Designing an antibody Fv against an archaeal peptidyl-tRNA hydrolase

This site on an archaeal peptidyl-tRNA hydrolase mixes grease with charge. Along a mostly helical surface, leucine, phenylalanine and isoleucine lie among glutamates and lysines, so a binder must cover the nonpolar patches while giving partners to the charged groups it takes out of water. All structures and outcomes here are computed from a model, and none has been verified by measurement.

Target sequence: MYEQVIIIRNDLKMGKGKIAAQASHAAIQAFLHAEKICPDVVKKWMNEGQKKVVLKVNSESELLEVFKNANIEGLPVGLIRDAGRTQIASGTLTAVGIGPEKEEKISKITKDLKLL

Starting Fv: VH: DVQLQESGPSLVKPSQTLSLTCSVTGDSVTRRAWSWIRKFPGNRLEYMGYVSLSGNTYYNPSLKSRISITRDTSKNQYYLDLNSVTTEDTATYYCANSLGEYWGQGTLVTVSA VL: DIVLTQSPATLSVTPGNSVSLSCRASQSVELFLHWYQQKSHESPRLLIKFASYRESGIPSRFSGSGSGTDFTLSINSVETEDFGMYFCQQDAKPPFTFGGGTKLEIK

Numbering is sequential along each chain, rather than by an antibody scheme. Binder residues are always labelled heavy or light, and unlabelled residues are the target's.

At the start, heavy Tyr50, Ser52, Leu53 and Ser54 in CDR-H2 surround Ile72 and Glu73. Light Leu31, Phe32 and Phe50 cover Leu64, while light Lys49 and Asp91 form salt bridges with Glu65 and Lys68, respectively. This Fv is the first working design, and each mutant is built from and compared with the working design of the moment.

With light L31Y and D91T, predicted affinity is much lower. The CDR-L1 tyrosine leaves Leu64 for Phe67 and Leu79, and the pose shifts. In CDR-L3, neutral threonine cannot keep the salt bridge to Lys68 and only grazes it. Either change could be costly.

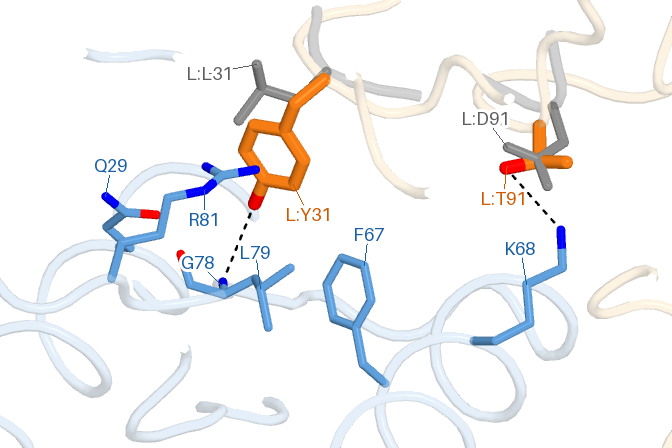
Light L31Y and D91T near target Phe67, Lys68 and Leu79, with the old binder laid onto the new pose, old side chains gray, new ones orange and target residues blue. Here and below, any dashes link polar atoms that lie close in one sampled model; only those that persist from model to model count as bonds in the text.

Heavy S52R with L53Y gives a poorer predicted binder. Arginine trades the serine's hydrogen bond to Glu73 for a salt bridge, while tyrosine gives up position 53's backbone bond to Glu73 and bonds to the Ile109 backbone. The Fv adopts a different pose, suggesting that the loop cannot fit this added bulk in its original position.

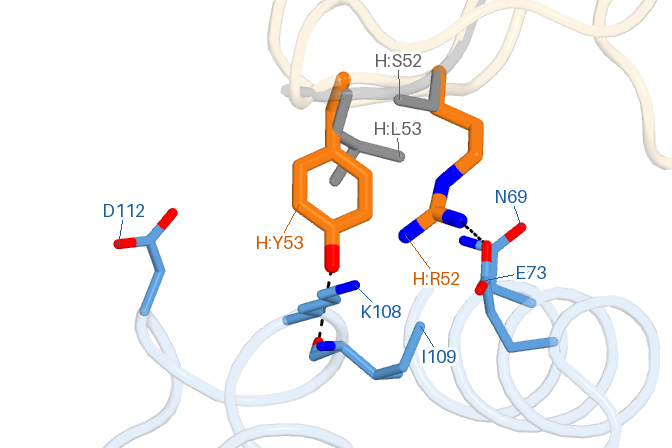
Heavy S52R and L53Y near target Asn69, Glu73 and Ile109, with the old binder overlaid on the new pose.

The combination of heavy L53I, heavy N56S and light L31E is predicted to destabilize the complex. Isoleucine keeps the leucine's contacts, and heavy position 56 loses only a faint touch on Glu73. Light Glu31 gains a salt bridge to Arg81 but abandons Leu64, perhaps a poor trade because exposed ion pairs compete with water.

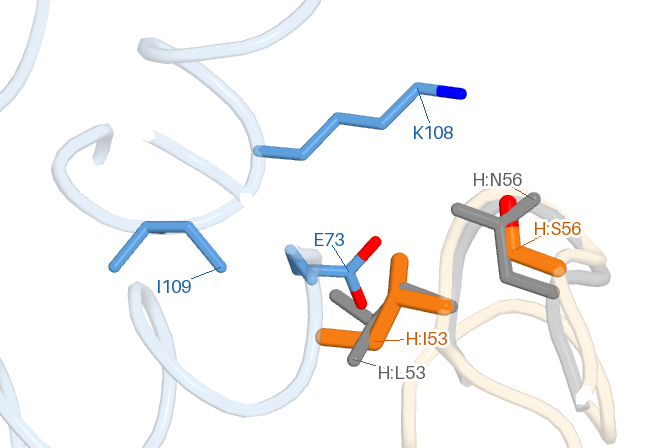
Heavy L53I and N56S near target Glu73, Lys108 and Ile109.

For heavy Y50L, heavy L53F and light F32L, the modelled interaction gets weaker. Heavy Leu50 still meets Ile72, and heavy Phe53 keeps the backbone bond to Glu73 while reaching Asn69 and Ile109. Light Leu32 retains Phe67 but loses Leu64. Giving up broad aromatic rings may cost more than the new contacts return.

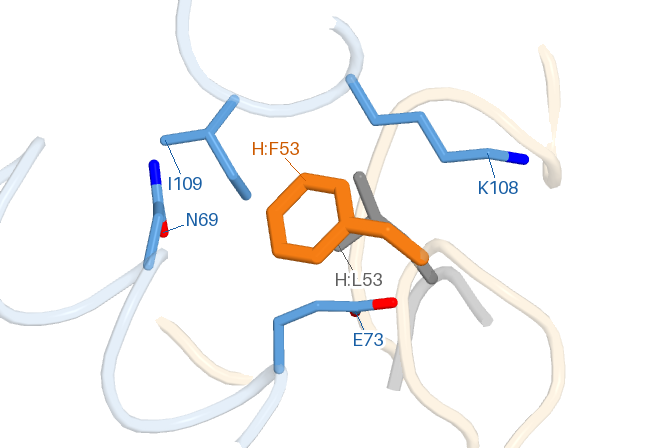
Heavy L53F among target Asn69, Glu73, Lys108 and Ile109.

Heavy S54R, heavy S98N and light K49R have a strongly negative predicted effect. Heavy Arg54 loses the serine's hydrogen bonds to Glu73 and brings positive charge close to Lys108, a likely penalty. The other edits change little locally: heavy position 98 in CDR-H3 still only brushes Lys68 and Ile72, and light Arg49 keeps the Glu65 salt bridge.

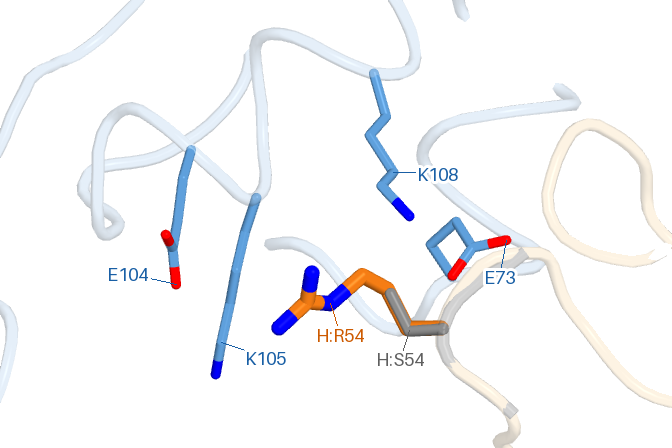
Heavy S54R near target Glu73, Lys105 and Lys108.

The mutant with heavy A33F and light D91T is a much poorer predicted binder. The new CDR-H1 ring rests against Ile72 and Glu73, but heavy Leu53 loses its hold on Glu73, possibly through crowding. Light Thr91 touches Lys68 without the aspartate's salt bridge.

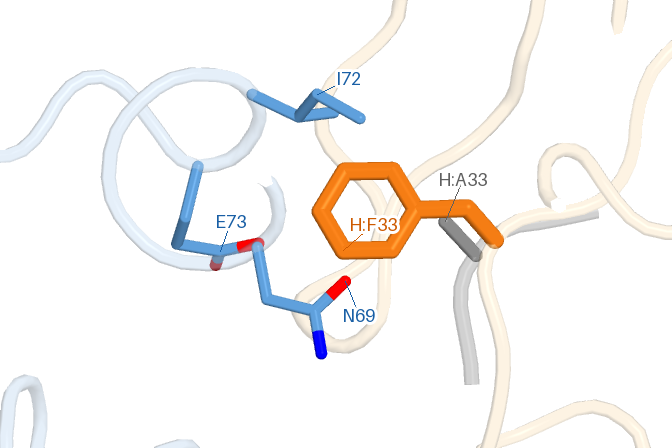
Heavy A33F near target Asn69, Ile72 and Glu73.

Heavy S98Q with light D91Q leaves predicted affinity about the same. The Lys68 salt bridge disappears, but both glutamines hydrogen-bond to that lysine, and heavy Gln98 also leans against Ile72. Neutral partners may therefore be able to stand in for the charge. The working design is unchanged.

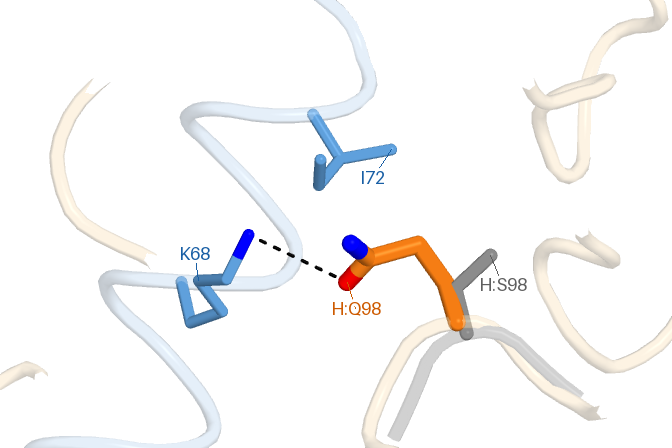
Heavy S98Q beside target Lys68 and Ile72.

Light K49R and Y53N are predicted to destabilize the complex greatly. In CDR-L2, the short asparagine loses the tyrosine's hydrogen bond to Glu60 and its packing against Ser61. The pose shifts, and the framework arginine now misses Glu65. Since it made that salt bridge in an earlier mutant, the loss probably depends on context.

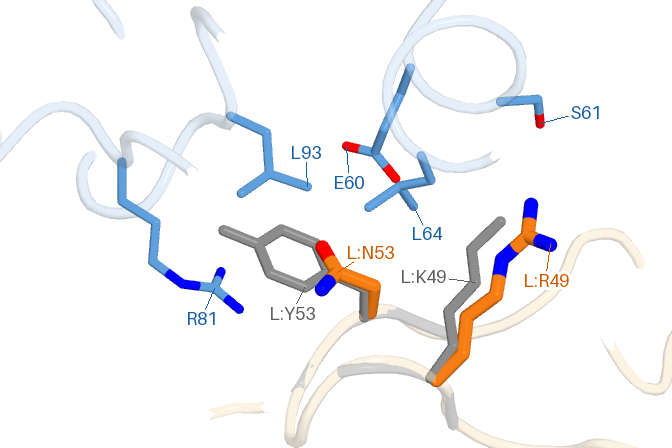
Light K49R and Y53N near target Glu60, Ser61 and Leu64, with the old binder overlaid on the new pose.

Predicted affinity is lower with light E30W and Y53V. The CDR-L1 tryptophan finds Phe67 and Val77, where glutamate had only skimmed Arg81. Valine, however, has no hydroxyl to offer Glu60, and the pose moves. The added nonpolar contact apparently does not make up the difference.

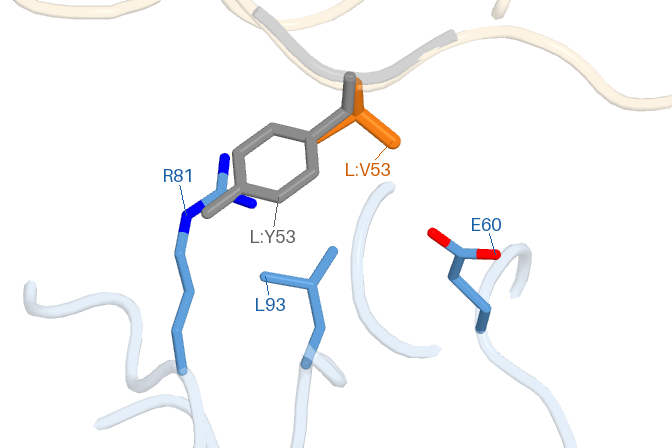
Light Y53V near target Glu60, Arg81 and Leu93, with the old binder overlaid on the new pose.

Heavy S52T, heavy S54N and light L31G make the modelled interaction weaker. Both heavy-chain replacements preserve the hydrogen bonds to Glu73. Glycine removes the side chain that covered Leu64, and in the shifted pose light Phe32 also leaves that residue, making this patch a plausible source of the loss.

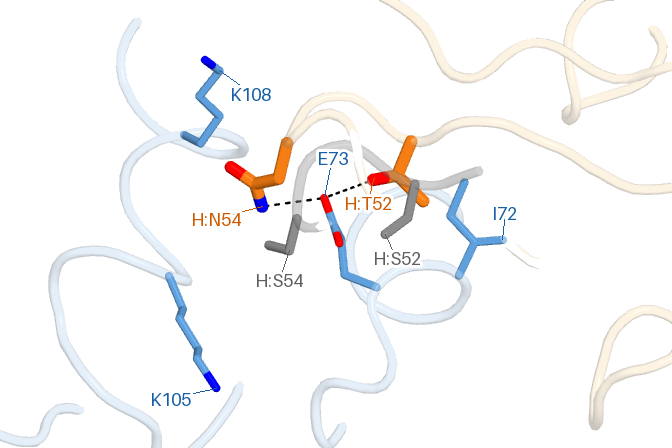
Heavy S52T and S54N near target Ile72, Glu73 and Lys108.

For heavy R31H, light F50L and light D91N, the predicted effect is strongly negative. The model cannot place this mutant reliably, so its contacts are unknown. The edits remove an arginine that sat unfavorably near Lys111, but also the ring spanning Leu64, Glu65 and Lys68, and the charge paired with Lys68.

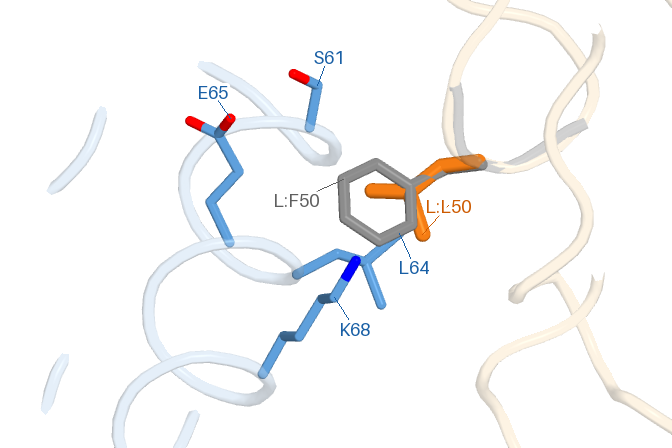
Light F50L laid onto the earlier design's pose, near target Leu64, Glu65 and Lys68.

Heavy L53G, heavy S98N and light D91G yield much lower predicted affinity. Again no dependable pose emerges. The glycines strip away side chains that met Glu73, Lys108 and Lys68 and may loosen their loops, though blame cannot be divided among the edits.

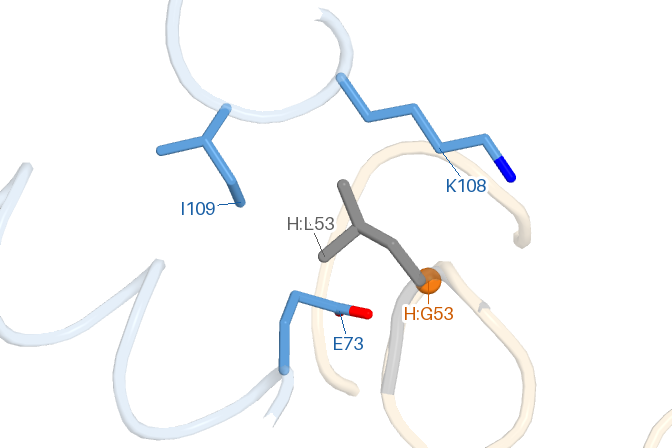
Heavy L53G laid onto the earlier design's pose, near target Glu73, Lys108 and Ile109.

Pairing heavy Y50L with light Y53V gives a poorer predicted binder. The leucine maintains contact with Ile72, but the valine meets Leu93 instead of Glu60 and Ser61. As in the other mutants lacking light Tyr53, the pose shifts, which suggests that this tyrosine helps position the Fv.

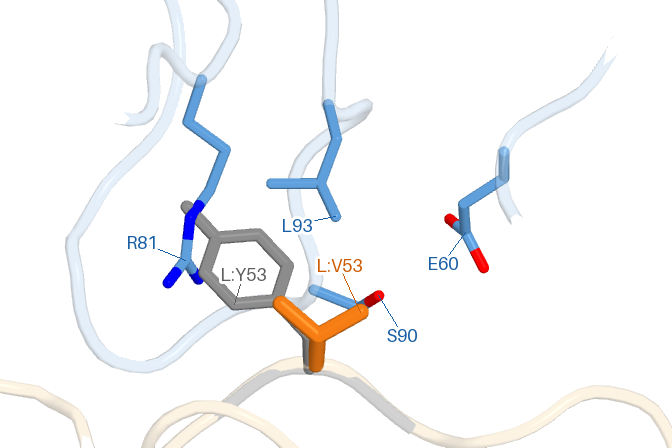
Light Y53V near target Glu60, Arg81 and Leu93, with the old binder overlaid on the new pose.

With heavy L99M and light L31I, the predicted effect is negative. The CDR-H3 methionine keeps Lys68 and adds Glu65. Isoleucine is as nonpolar as leucine but branches closer to the backbone, and it loses Leu64 for a glancing touch on Leu79. Shape seems to matter at light position 31.

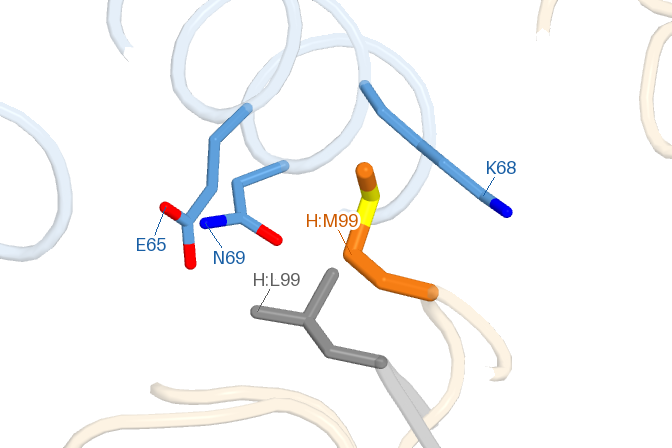
Heavy L99M near target Glu65, Lys68 and Asn69.

The modelled interaction gets weaker with heavy L99F and light L31Y. The phenylalanine extends from Lys68 to Asn69 and Ile72, while the tyrosine turns toward Arg81 and Leu93. Every replacement of light Leu31 has lost Leu64 and come with lower predicted affinity, although always alongside other edits.

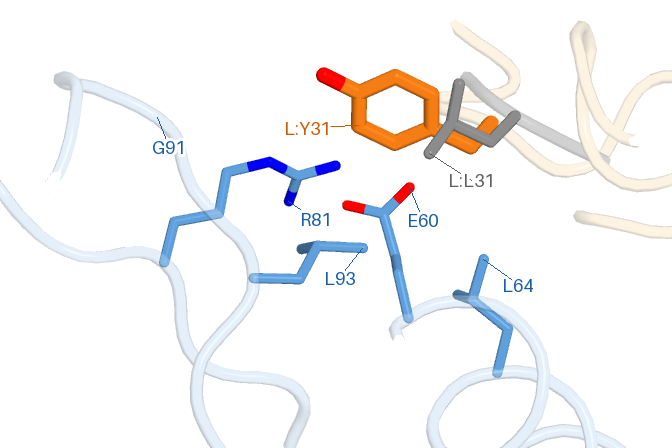
Light L31Y near target Leu64, Arg81 and Leu93.

Heavy S98V with light P94R is predicted to stabilize the complex. Valine sets a nonpolar side chain against Ile72, which serine hardly reached, although heavy Ser52 loses that contact. In CDR-L3, arginine hydrogen-bonds to the Asn71 backbone, where proline made no lasting contact. Either or both may help, and this mutant becomes the working design.

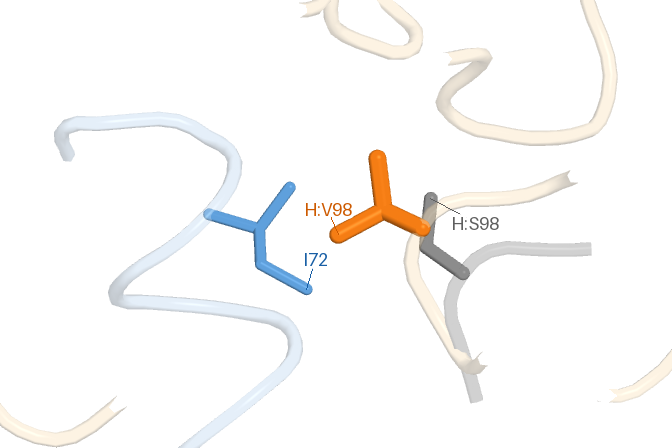
Heavy S98V beside target Ile72.

Adding heavy L53I, heavy S54T and light A92Y makes predicted affinity higher. The heavy-chain pair keeps the hydrogen bonds to Glu73, with the Lys108 contact passing from position 53 to the threonine. Light Tyr92, replacing an alanine with no steady contact, lies against Phe67 and makes a backbone hydrogen bond with Asn71, as light Asp91 now does too. The gain plausibly comes from extending the interface while preserving its polar core. All three edits enter the working design.

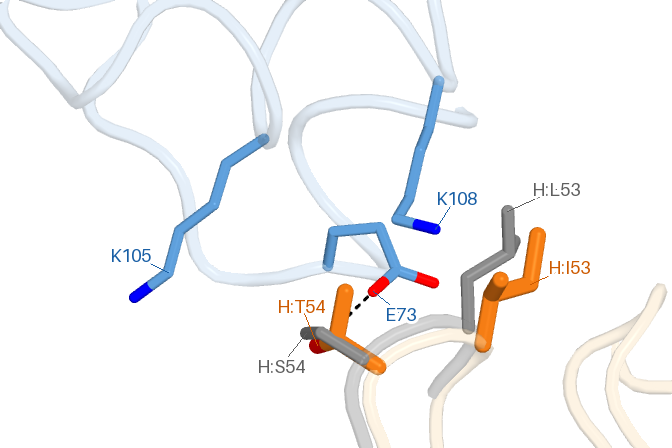
Heavy L53I and S54T near target Glu73, Lys105 and Lys108.

Light D91V with Y92H gives a poorer predicted binder. Both new residues make backbone hydrogen bonds with Lys68, but the salt bridge, the Phe67 packing and their bonds to Asn71 are gone. Backbone bonds alone seem insufficient replacements, and the working design stays as it was.

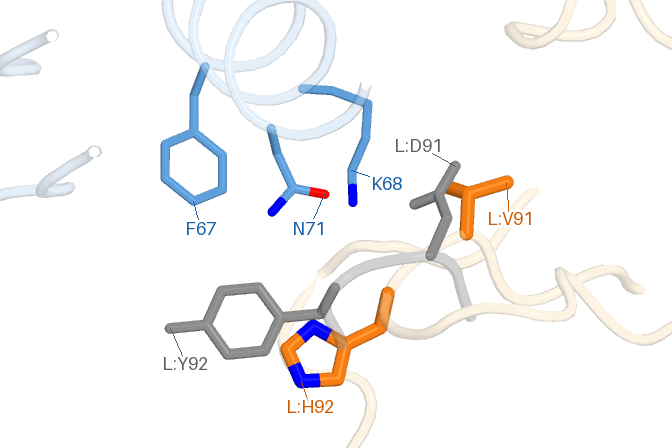
Light D91V and Y92H near target Phe67, Lys68 and Asn71.

The best design overall carries heavy L53I, S54T and S98V with light A92Y and P94R. It is a much better predicted binder than the starting Fv, and its interface is modelled with confidence.

Final Fv: VH: DVQLQESGPSLVKPSQTLSLTCSVTGDSVTRRAWSWIRKFPGNRLEYMGYVSITGNTYYNPSLKSRISITRDTSKNQYYLDLNSVTTEDTATYYCANVLGEYWGQGTLVTVSA VL: DIVLTQSPATLSVTPGNSVSLSCRASQSVELFLHWYQQKSHESPRLLIKFASYRESGIPSRFSGSGSGTDFTLSINSVETEDFGMYFCQQDYKRPFTFGGGTKLEIK

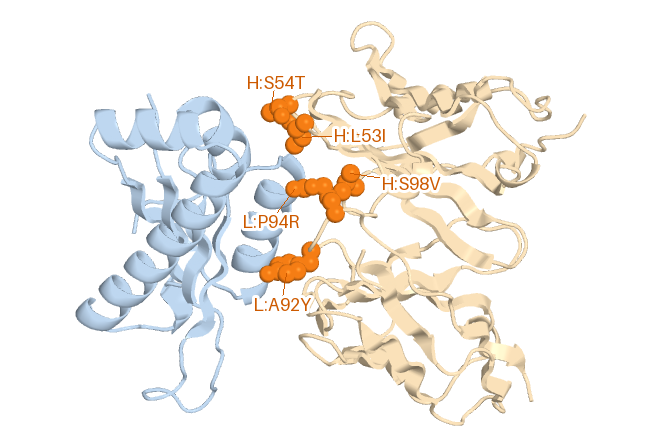
The final complex, with the target pale blue, the binder pale orange and side chains that differ from the start shown as orange spheres.

Because edits came in groups, the preferences at single positions remain inferences. For the nonpolar surface, the predictions favor light Leu31 and the rings of light Phe32 and Phe50 over Leu64, light Tyr92 beside Phe67, and heavy Tyr50 and a compact valine at heavy 98 against Ile72. For Glu73, they favor small hydroxyl side chains at heavy 52 and 54, flanking a branched aliphatic residue at heavy 53 whose backbone joins the hydrogen bonding.

Lys68 is best served in the model by light Asp91, with heavy Leu99 alongside, although glutamines at light 91 and heavy 98 together do about as well. Light Tyr53 supplies a hydrogen bond to Glu60, light Lys49 a counter-charge for Glu65, and light Arg94 a long donor for the Asn71 backbone. The predictions argue against crowding Glu73, placing positive charge near Lys108, shortening light Tyr53, uncovering Leu64, or removing the Lys68 salt bridge without supplying other polar side-chain partners.